Q: The target is the thiosulfate sulfurtransferase PspE from Exiguobacterium: MKASALKRQMDFEVPVNIVDVRERDEFQEAHIAGAKNYPLSELADWIDTLDPEQEYIVLCRSGARSTQATWQMEAKGYKVVNIEDGLMSWPGEVVKGGNEQ

The starting binder is a nanobody: QVQLVESGGGLVQPGGSLRLSCAASGFSSDIKFLNWVRQPPGKGLEWVSGIRTSDDKPVYADSVEGRFTIIRDNDKKMVYLQMTSLKTEDTAVYYCAKDLFDYDSDSYDGYDHEGQGTQVTVSS

Co-folded model of the target and the binder:
């Protein structure tokens, strides 16, 4: 899925569970409102804590880290959609600060 | 630069055990995970297990959890995959890989494994 498709879903108020796998300082500088920060470097700490009944939309800056996260989350049985073109291609507004997990 | 060399594969019967080894040169503190991945015949790559280098905390794919154990020996620069209760669906080429994507790239480079892998064949 592309970032533009995510933006359209959010504009139509479709409920989304956004997992931002960038590092904490990247997230705090700018992120999509309502996203949760689950850094890829900390995956071993959070991978087993997610609700397996939910679908997750996974993103990072370019799509590279989120592709890896998607792969591991799918191997753990989660329902996952990757944002292939990342936050770099996000057409909406971003917020600063602490929407932390 | 980290270089990864896999070994320890072979032919084994169902229910058997193998221990795969990955010799890694050039380990650095910048590598956050070491991983085992596999490619079954005629299929794409599957992630099998990873270990976090800061504290050796392992993660496993559901398909191997309870049967496989990832072990790191930093003094020897080795990563192992201890496989038990092997099944025919475990037949694959097994690769060891560092962090699967490069954080320094502005573009997606795809999955990165540097070794030739080691063949595991589970057959009666």
């Amino acid at each position: 899925m592309k970032a533009s498709a995510l933006k359209r879903q959010m504009d139509f108020e479709v409920p989304v569970n956004i997992v931002d796998v960038r590092e904490r300082d990247e997230f705090q500088e700018a992120h999509i409102a309502g996203a949760k920060n689950y850094p890829l470097s900390e995956l071993a700490d959070w991978i087993d804590t997610l609700d397996p009944e939910q679908e997750y939309i996974v993103l990072c800056r370019s799509g590279a880290r989120s592709t890896q996260a998607t792969w591991q989350m799918e191997a753990k049985g989660y329902k996952v959609v990757n944002i292939e073109d990342g936050l770099m291609s996000w057409p909406g507004e971003v917020v600063k600060g602490g929407n932390e997990q | 630069q980290v270089q990864l060399v896999e070994s320890g594969g072979g032919l084994v019967q169902p229910g058997g055990s193998l221990r795969l080894s990955c010799a890694a040169s050039g380990f650095s503190s910048d590598i956050k995970f070491l991983n085992w991945v596999r490619q079954p015949p005629g299929k794409g790559l599957e992630w099998v297990s990873g270990i976090r280098t800061s504290d050796d905390k392992p993660v496993y794919a559901d398909s191997v959890e309870g049967r496989f154990t990832i072990i790191r020996d930093n003094d020897k620069k080795m990563v192992y995959l201890q496989m038990t209760s092997l099944k025919t669906e475990d037949t694959a080429v097994y690769y060891c890989a560092k962090d699967l994507f490069d954080y320094d790239s502005d573009s997606y480079d795809g999955y990165d494994h540097e070794g030739q892998g080691t063949q595991v064949t589970v057959s009666s």

Where do the two meet?

A: The structures and effects discussed here are a model's predictions, plausible but untested by experiment. Residues are numbered sequentially along each chain, without an antibody scheme.

The site is mostly helical. Target Trp71 lies against binder Val37, Trp47, Leu100 and Tyr111, while target Leu43 and Ala44 meet binder Val59. Salt bridges link target Asp45 to binder Arg52 and Lys57, target Lys76 to binder Asp62 and Glu65, and target Arg61 to binder Asp106. The starting design is the first running best.

Q: What does F33L+Y111F do to it?

A: The pair is predicted to be very harmful. Beforehand, binder Phe33 grazes target Ala44 and binder Tyr111 rests on target Trp71. The mutant cannot be placed reliably on the target, so the contacts don't show which mutation is responsible. Neither is kept.

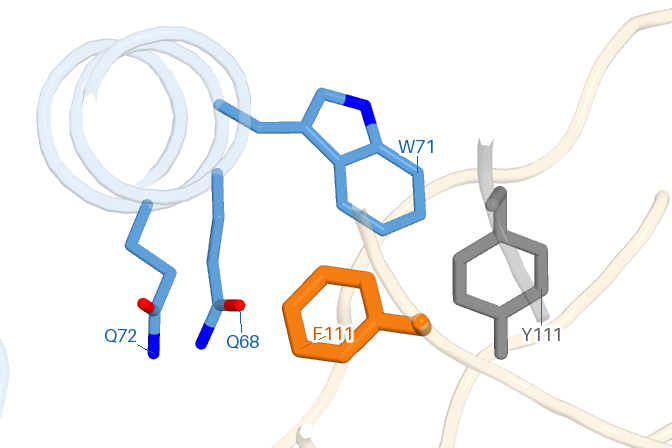
Y111F overlaid on the earlier pose near target Gln68, Trp71 and Gln72, with the old side chain gray, the new one orange and target residues blue. Only one of the repeated predictions is pictured each time, with dashes for its possible hydrogen bonds; the description keeps to bonds found in a majority of the models.

Q: How about K32G+L100G?

A: This mutant is predicted to be harmless but no improvement, so the running best stays. Binder position 32 has no lasting contact either way. Replacing Leu100 gives up packing against target Gln68 and Trp71, leaving a faint touch on Gln68, and binder Tyr103 leaves target Leu40. Binder Asp99 now meets Gln68, which may partly compensate.

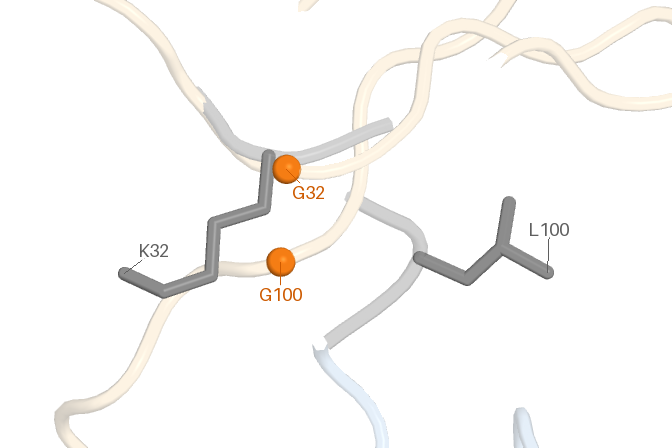
L100G and K32G, with the old binder overlaid on the new pose and no target residue near enough to draw.

Q: And Y108K?

A: Harmless again, by prediction, and not carried forward. Binder Tyr108 lies against target Ala64 and Thr67, whereas lysine finds no stable partner. A new hydrogen bond from binder Asp99 to target Gln68 may offset the lost ring.

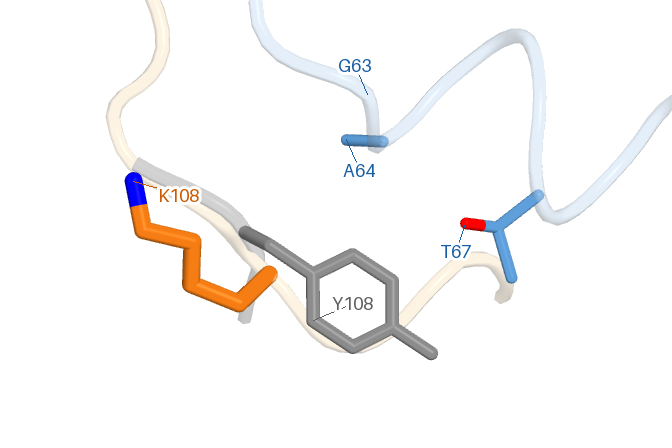
Y108K beside target Gly63, Ala64 and Thr67.

Q: What happens with R52N?

A: It is predicted to be harmful and is dropped. Binder Arg52 forms a salt bridge with target Asp45, and with asparagine the binder's placement becomes uncertain. A short, neutral side chain cannot supply that charge pair, which probably explains the loss.

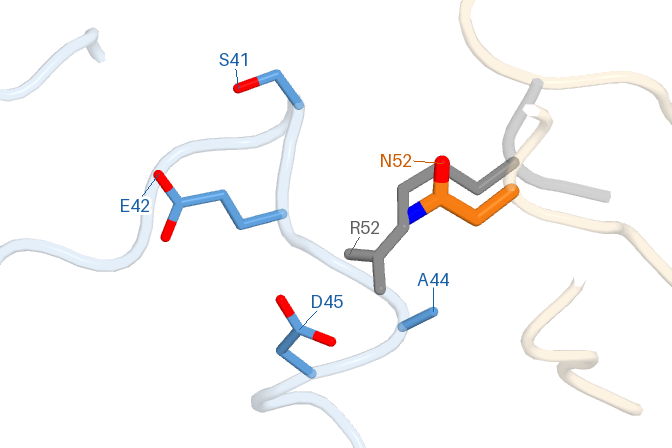
R52N near target Ser41, Glu42, Ala44 and Asp45.

Q: How does D104R+Y111L fare?

A: The combination is predicted to be helpful and becomes the running best. Binder Asp104 has no consistent partner, but arginine reaches target Glu23 and forms a salt bridge with target Asp25, a sensible match for an acidic patch. Binder Leu111 keeps the contact with target Trp71 and adds Gln68. Elsewhere, binder Asp99 gains a hydrogen bond to Gln68, and binder Tyr108 leaves target Ala64. The credit cannot be divided between the mutations.

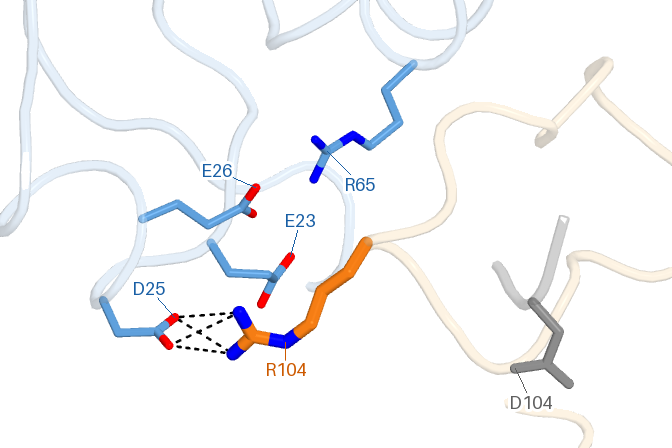
D104R near target Glu23, Asp25, Glu26 and Arg65, with the old binder overlaid on the new pose.

Q: What does S105V+D106A do on that background?

A: The prediction is that it is very harmful, so it is set aside. Binder Ser105 has no regular contact, while Asp106 sits against target Arg61 in a salt bridge. The mutant has no dependable pose. Losing the acid is a plausible cause, though the valine could contribute.

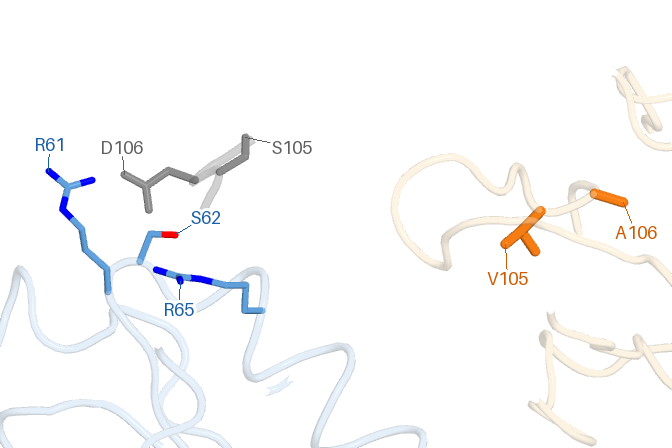
D106A and S105V overlaid on the earlier pose near target Arg61, Ser62 and Arg65.

Q: What about F33I?

A: This mutation is predicted to be very harmful and is not kept. In the running best, binder Phe33 leans on target Ala44; with isoleucine, no reliable arrangement emerges. A shorter, branched side chain may be a poor substitute for a flat ring here.

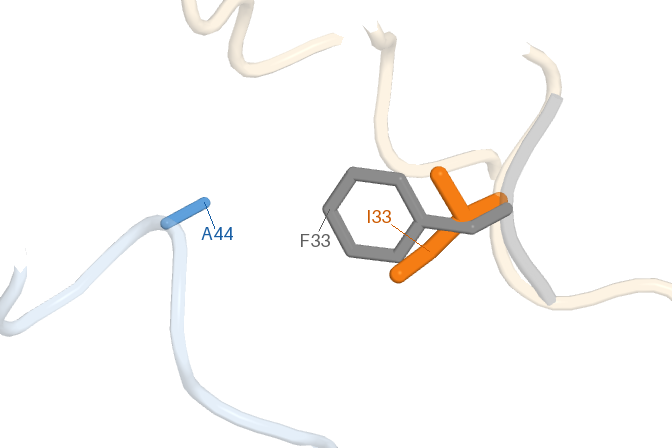
F33I beside target Ala44.

Q: And F33L+K57L?

A: Together they are predicted to be harmful, leaving the running best unchanged. Binder Leu33 loses the ring's contact with target Ala44 and only brushes target Gln72. Binder Lys57 lies against Ala44, hydrogen-bonds to its backbone and pairs with target Asp45, whereas leucine merely grazes Ala44. Binder Tyr108 also loses a hydrogen bond to target Gln68, though binder Tyr103 gains target Glu23. Both mutations remove contacts around Ala44, so either could be responsible.

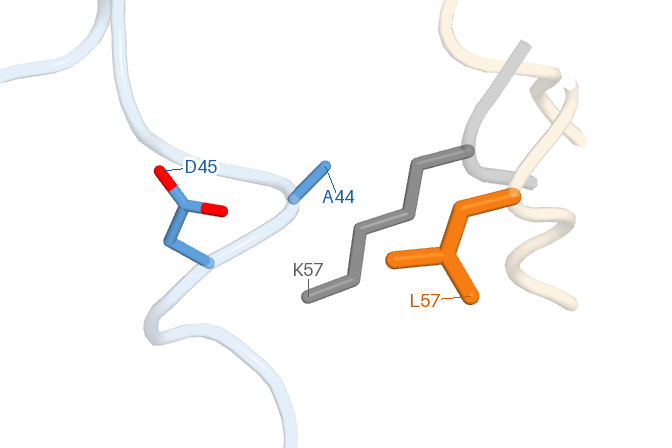
K57L beside target Ala44 and Asp45.

Q: What comes of D99L?

A: It is predicted to be helpful and joins the running best. Binder Asp99 hydrogen-bonds to target Gln68; leucine instead nestles against both Gln68 and target Trp71. The tryptophan's broad ring probably suits a hydrocarbon neighbor better than a charged one. Backbone hydrogen bonds also appear between binder Ser105 and target Arg65, and between binder Asp106 and target Ser62. Binder Tyr108 trades its contact with Arg65 and hydrogen bond to Gln68 for target Ala64, while binder Phe33 slips off target Ala44.

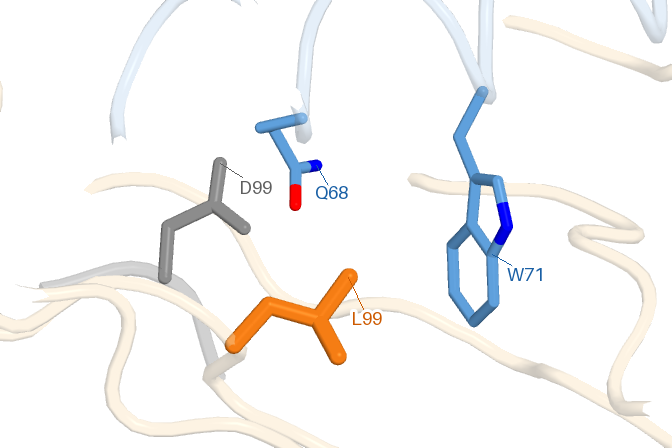
D99L near target Gln68 and Trp71, with the old binder overlaid on the new pose.

Q: With Leu99 in place, what does Y108D do?

A: That mutant is predicted to be harmful, so tyrosine stays. Its ring covers target Ala64, Thr67 and Gln68, while aspartate holds on to nothing, and binder Asp106 loses its backbone hydrogen bond with target Ser62. Since lysine is tolerated in the starting design, losing the ring may not be the whole story: the negative charge or the changed background could matter.

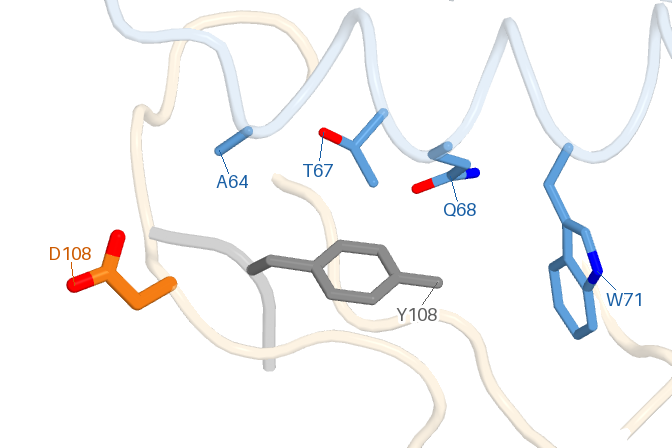
Y108D near target Ala64, Thr67, Gln68 and Trp71.

Q: How does L99M compare?

A: Methionine is predicted to be harmful and is not adopted. It keeps leucine's contact with target Gln68 but loses Trp71, suggesting that being hydrophobic is not enough. Binder Phe101 picks up target Leu40, and binder Asp106 bonds to target Ser62 through its side chain instead of its backbone.

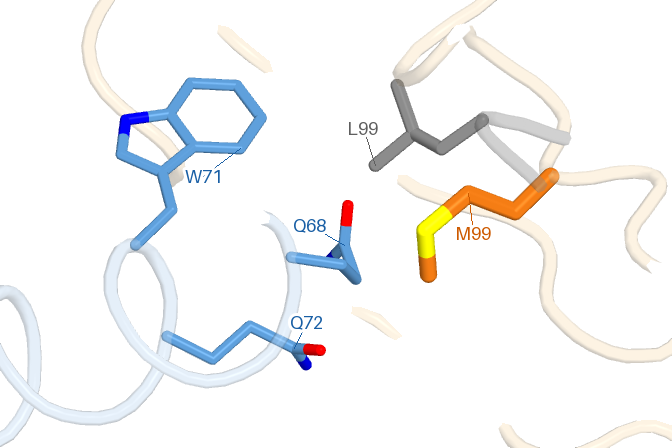
L99M beside target Gln68, Trp71 and Gln72.

Q: And L99I?

A: Also harmful in the prediction, so Leu99 remains. Isoleucine only skims target Gln68 and Gln72 and misses Trp71. It has the same atoms as leucine but branches nearer the backbone, so shape seems to decide the fit. A new salt bridge between binder Asp106 and target Arg65 apparently does not make up the difference.

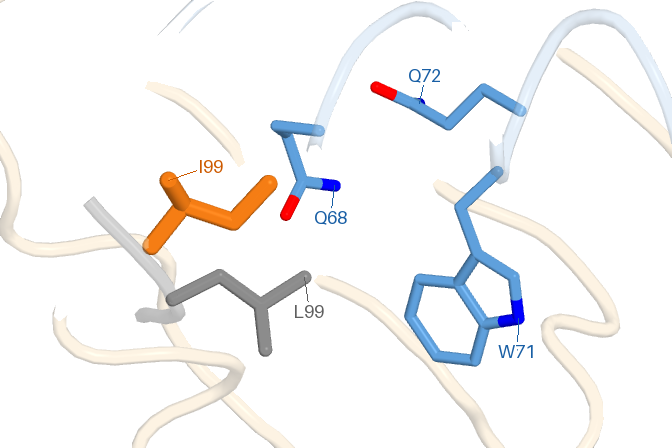
L99I beside target Gln68, Trp71 and Gln72.

Q: What is the effect of D106G?

A: It is predicted to be very harmful and is discarded. Binder Asp106 fits against target Arg61 and Ser62, with a salt bridge to the former and a backbone hydrogen bond to the latter. Glycine hardly reaches Arg61. Farther away, binder Val37 and Trp47 lose target Trp71, and binder Phe101 replaces Tyr103 at target Leu40. The aspartate may therefore help seat the whole nanobody.

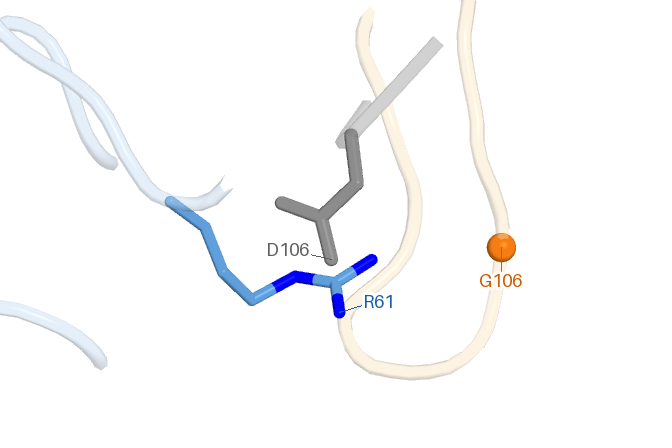
D106G near target Arg61, with the old binder overlaid on the new pose.

Q: What about V59Y+R104E?

A: This pair is predicted to be very harmful, and neither mutation is retained. Binder Val59 touches target Ala44, while binder Arg104 lies along target Glu23 and pairs with Asp25 and Glu26. The mutant's position is unresolved. Glutamate could be repelled by those acids, but the tyrosine's bulk could also contribute.

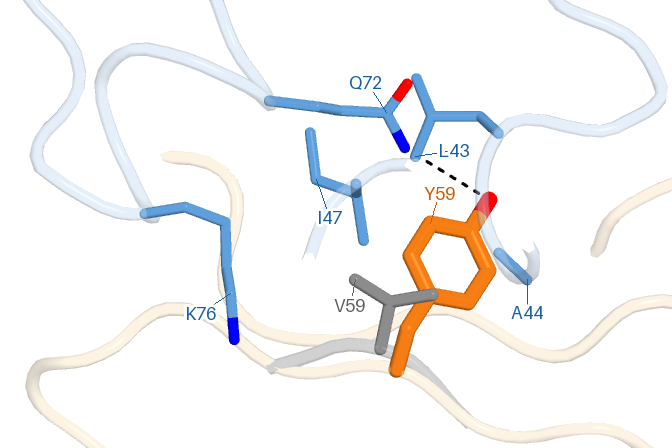
V59Y near target Leu43, Ala44, Ile47, Gln72 and Lys76.

Q: How does Y103M turn out?

A: Very harmful, the model predicts, so Tyr103 stays. Its ring rests on target Leu40 and Ser41; methionine moves to target Glu23, although the backbone hydrogen bond to target Arg65 survives. Binder Ser105 and Asp106 lose their backbone bonds to the target, and binder Val37 leaves target Trp71, while binder Phe33 regains target Ala44. The ring plausibly braces its loop.

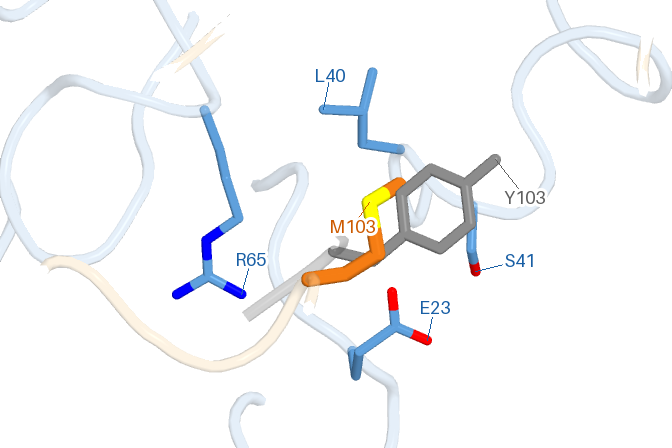
Y103M near target Glu23, Leu40, Ser41 and Arg65.

Q: And F33Y?

A: The mutation is predicted to be helpful and enters the running best. Binder Phe33 only brushes target Gln72 here. Tyrosine settles against target Ser41 and Ala44 and hydrogen-bonds to the backbone at Ser41, Leu43 and Ala44. The added hydroxyl seems to give the ring a polar anchor. Binder Val59 also gains target Ile47, although binder Glu65 comes close to target Asp48, a like charge.

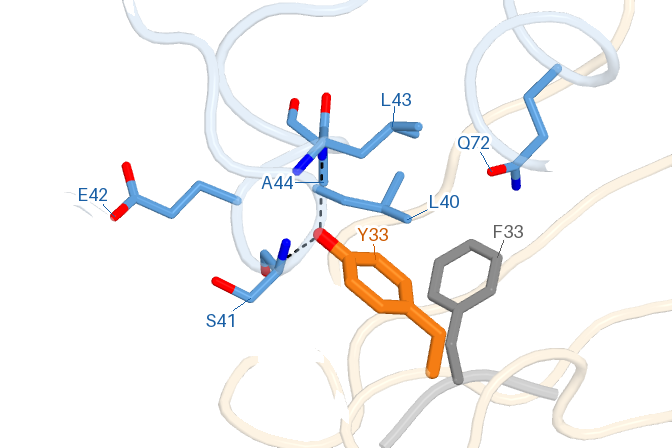
F33Y near target Ser41, Leu43, Ala44 and Gln72.

Q: What does V59Y+D106F do from there?

A: It is predicted to be very harmful, so the running best stands. Binder Tyr59 keeps valine's contacts with target Leu43, Ala44 and Ile47 and adds packing and a hydrogen bond at Gln72. Binder Phe106, however, gives up the salt bridges to target Arg61 and Arg65 and the contacts with Ser62, retaining just a glancing touch on Arg61. Binder Lys57 loses its hydrogen bond to Ala44, and binder Leu99 and Leu100 leave target Trp71 and Arg65, respectively. Given D106G, the missing aspartate is the likelier cause, but V59Y is not cleared.

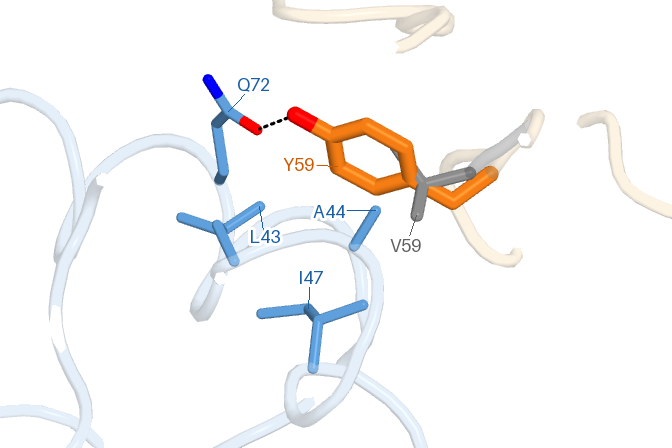
V59Y near target Leu43, Ala44, Ile47 and Gln72.

Q: How about R52Y?

A: Tyrosine here is predicted to be very harmful and is rejected. It removes the charge that pairs with target Asp45, and no trustworthy pose remains. As with asparagine, the lost salt bridge probably matters, and a rigid ring may be harder still to accommodate.

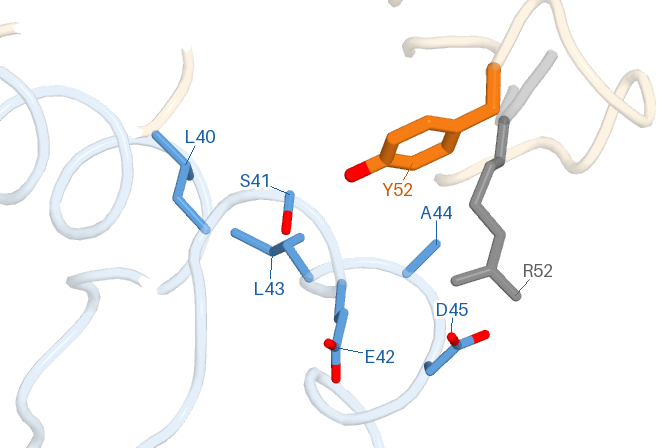
R52Y beside the target stretch from Leu40 to Asp45.

Q: And S28T+R104D?

A: The mutant is predicted to be harmful and is not kept. Binder position 28 makes no persistent contact before or after. Binder Arg104 touches target Glu23 and pairs with Asp25, whereas aspartate only grazes target Arg61. Binder Val59 and Leu100 lose target Ile47 and Arg65, respectively, and binder Glu65 moves away from target Asp48. The charge reversal is the likely cause, though it is not isolated.

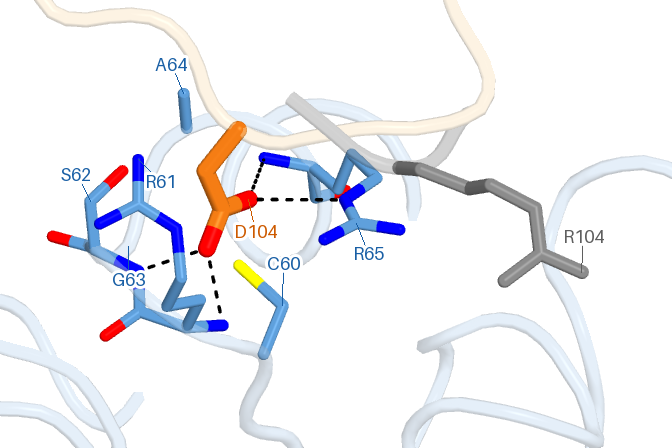
R104D near target Arg61, Ser62 and Arg65, with the old binder overlaid on the new pose.

Q: Which design ranks highest overall?

A: The one carrying F33Y+D99L+D104R+Y111L, which is predicted to be far better than the start and has a confidently modelled interface. Its sequence is: QVQLVESGGGLVQPGGSLRLSCAASGFSSDIKYLNWVRQPPGKGLEWVSGIRTSDDKPVYADSVEGRFTIIRDNDKKMVYLQMTSLKTEDTAVYYCAKLLFDYRSDSYDGLDHEGQGTQVTVSS

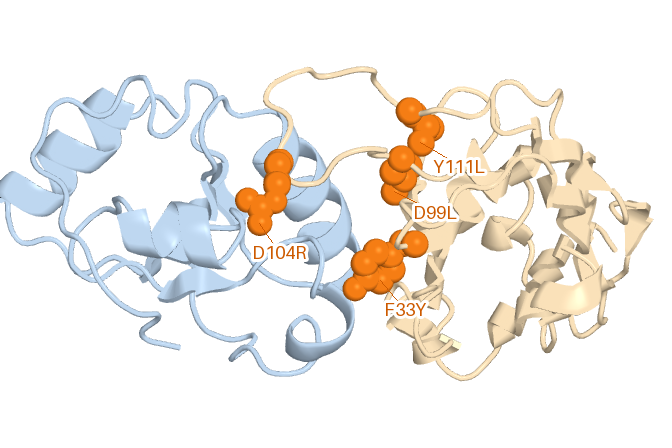
The whole final complex, with the target pale blue, the binder pale orange and side chains that differ from the start as orange spheres.

Q: What does this target want from a binder?

A: The predictions favor closely fitted hydrophobic side chains around target Trp71, with matched charges and hydrogen bonds farther out. At binder position 99 they prefer leucine, which reaches Trp71, to aspartate, methionine or isoleucine. Binder Val37, Trp47 and Leu111 complete that patch, though Leu111's own contribution is unknown.

They favor tyrosine at binder position 33, bonding to the target backbone around Ser41 to Ala44, and at 103, covering target Leu40 and Ser41. For charges, they favor binder Arg52 opposite target Asp45 and binder Asp106 beside target Arg61, Ser62 and Arg65. Binder Lys57 near target Asp45 and binder Arg104 near target Asp25 also look useful, on the weaker evidence of paired mutations. Binder Asp62 and Glu65 pair with target Lys76, but no mutant tests them.

The predictions argue against replacing the rings at binder positions 33 and 103 with aliphatic side chains, removing the charges at 52 and 106, and placing an acid at 108 or, probably, 104. Tyrosine at 59 remains doubtful, since it appears only in pairs predicted to be very harmful.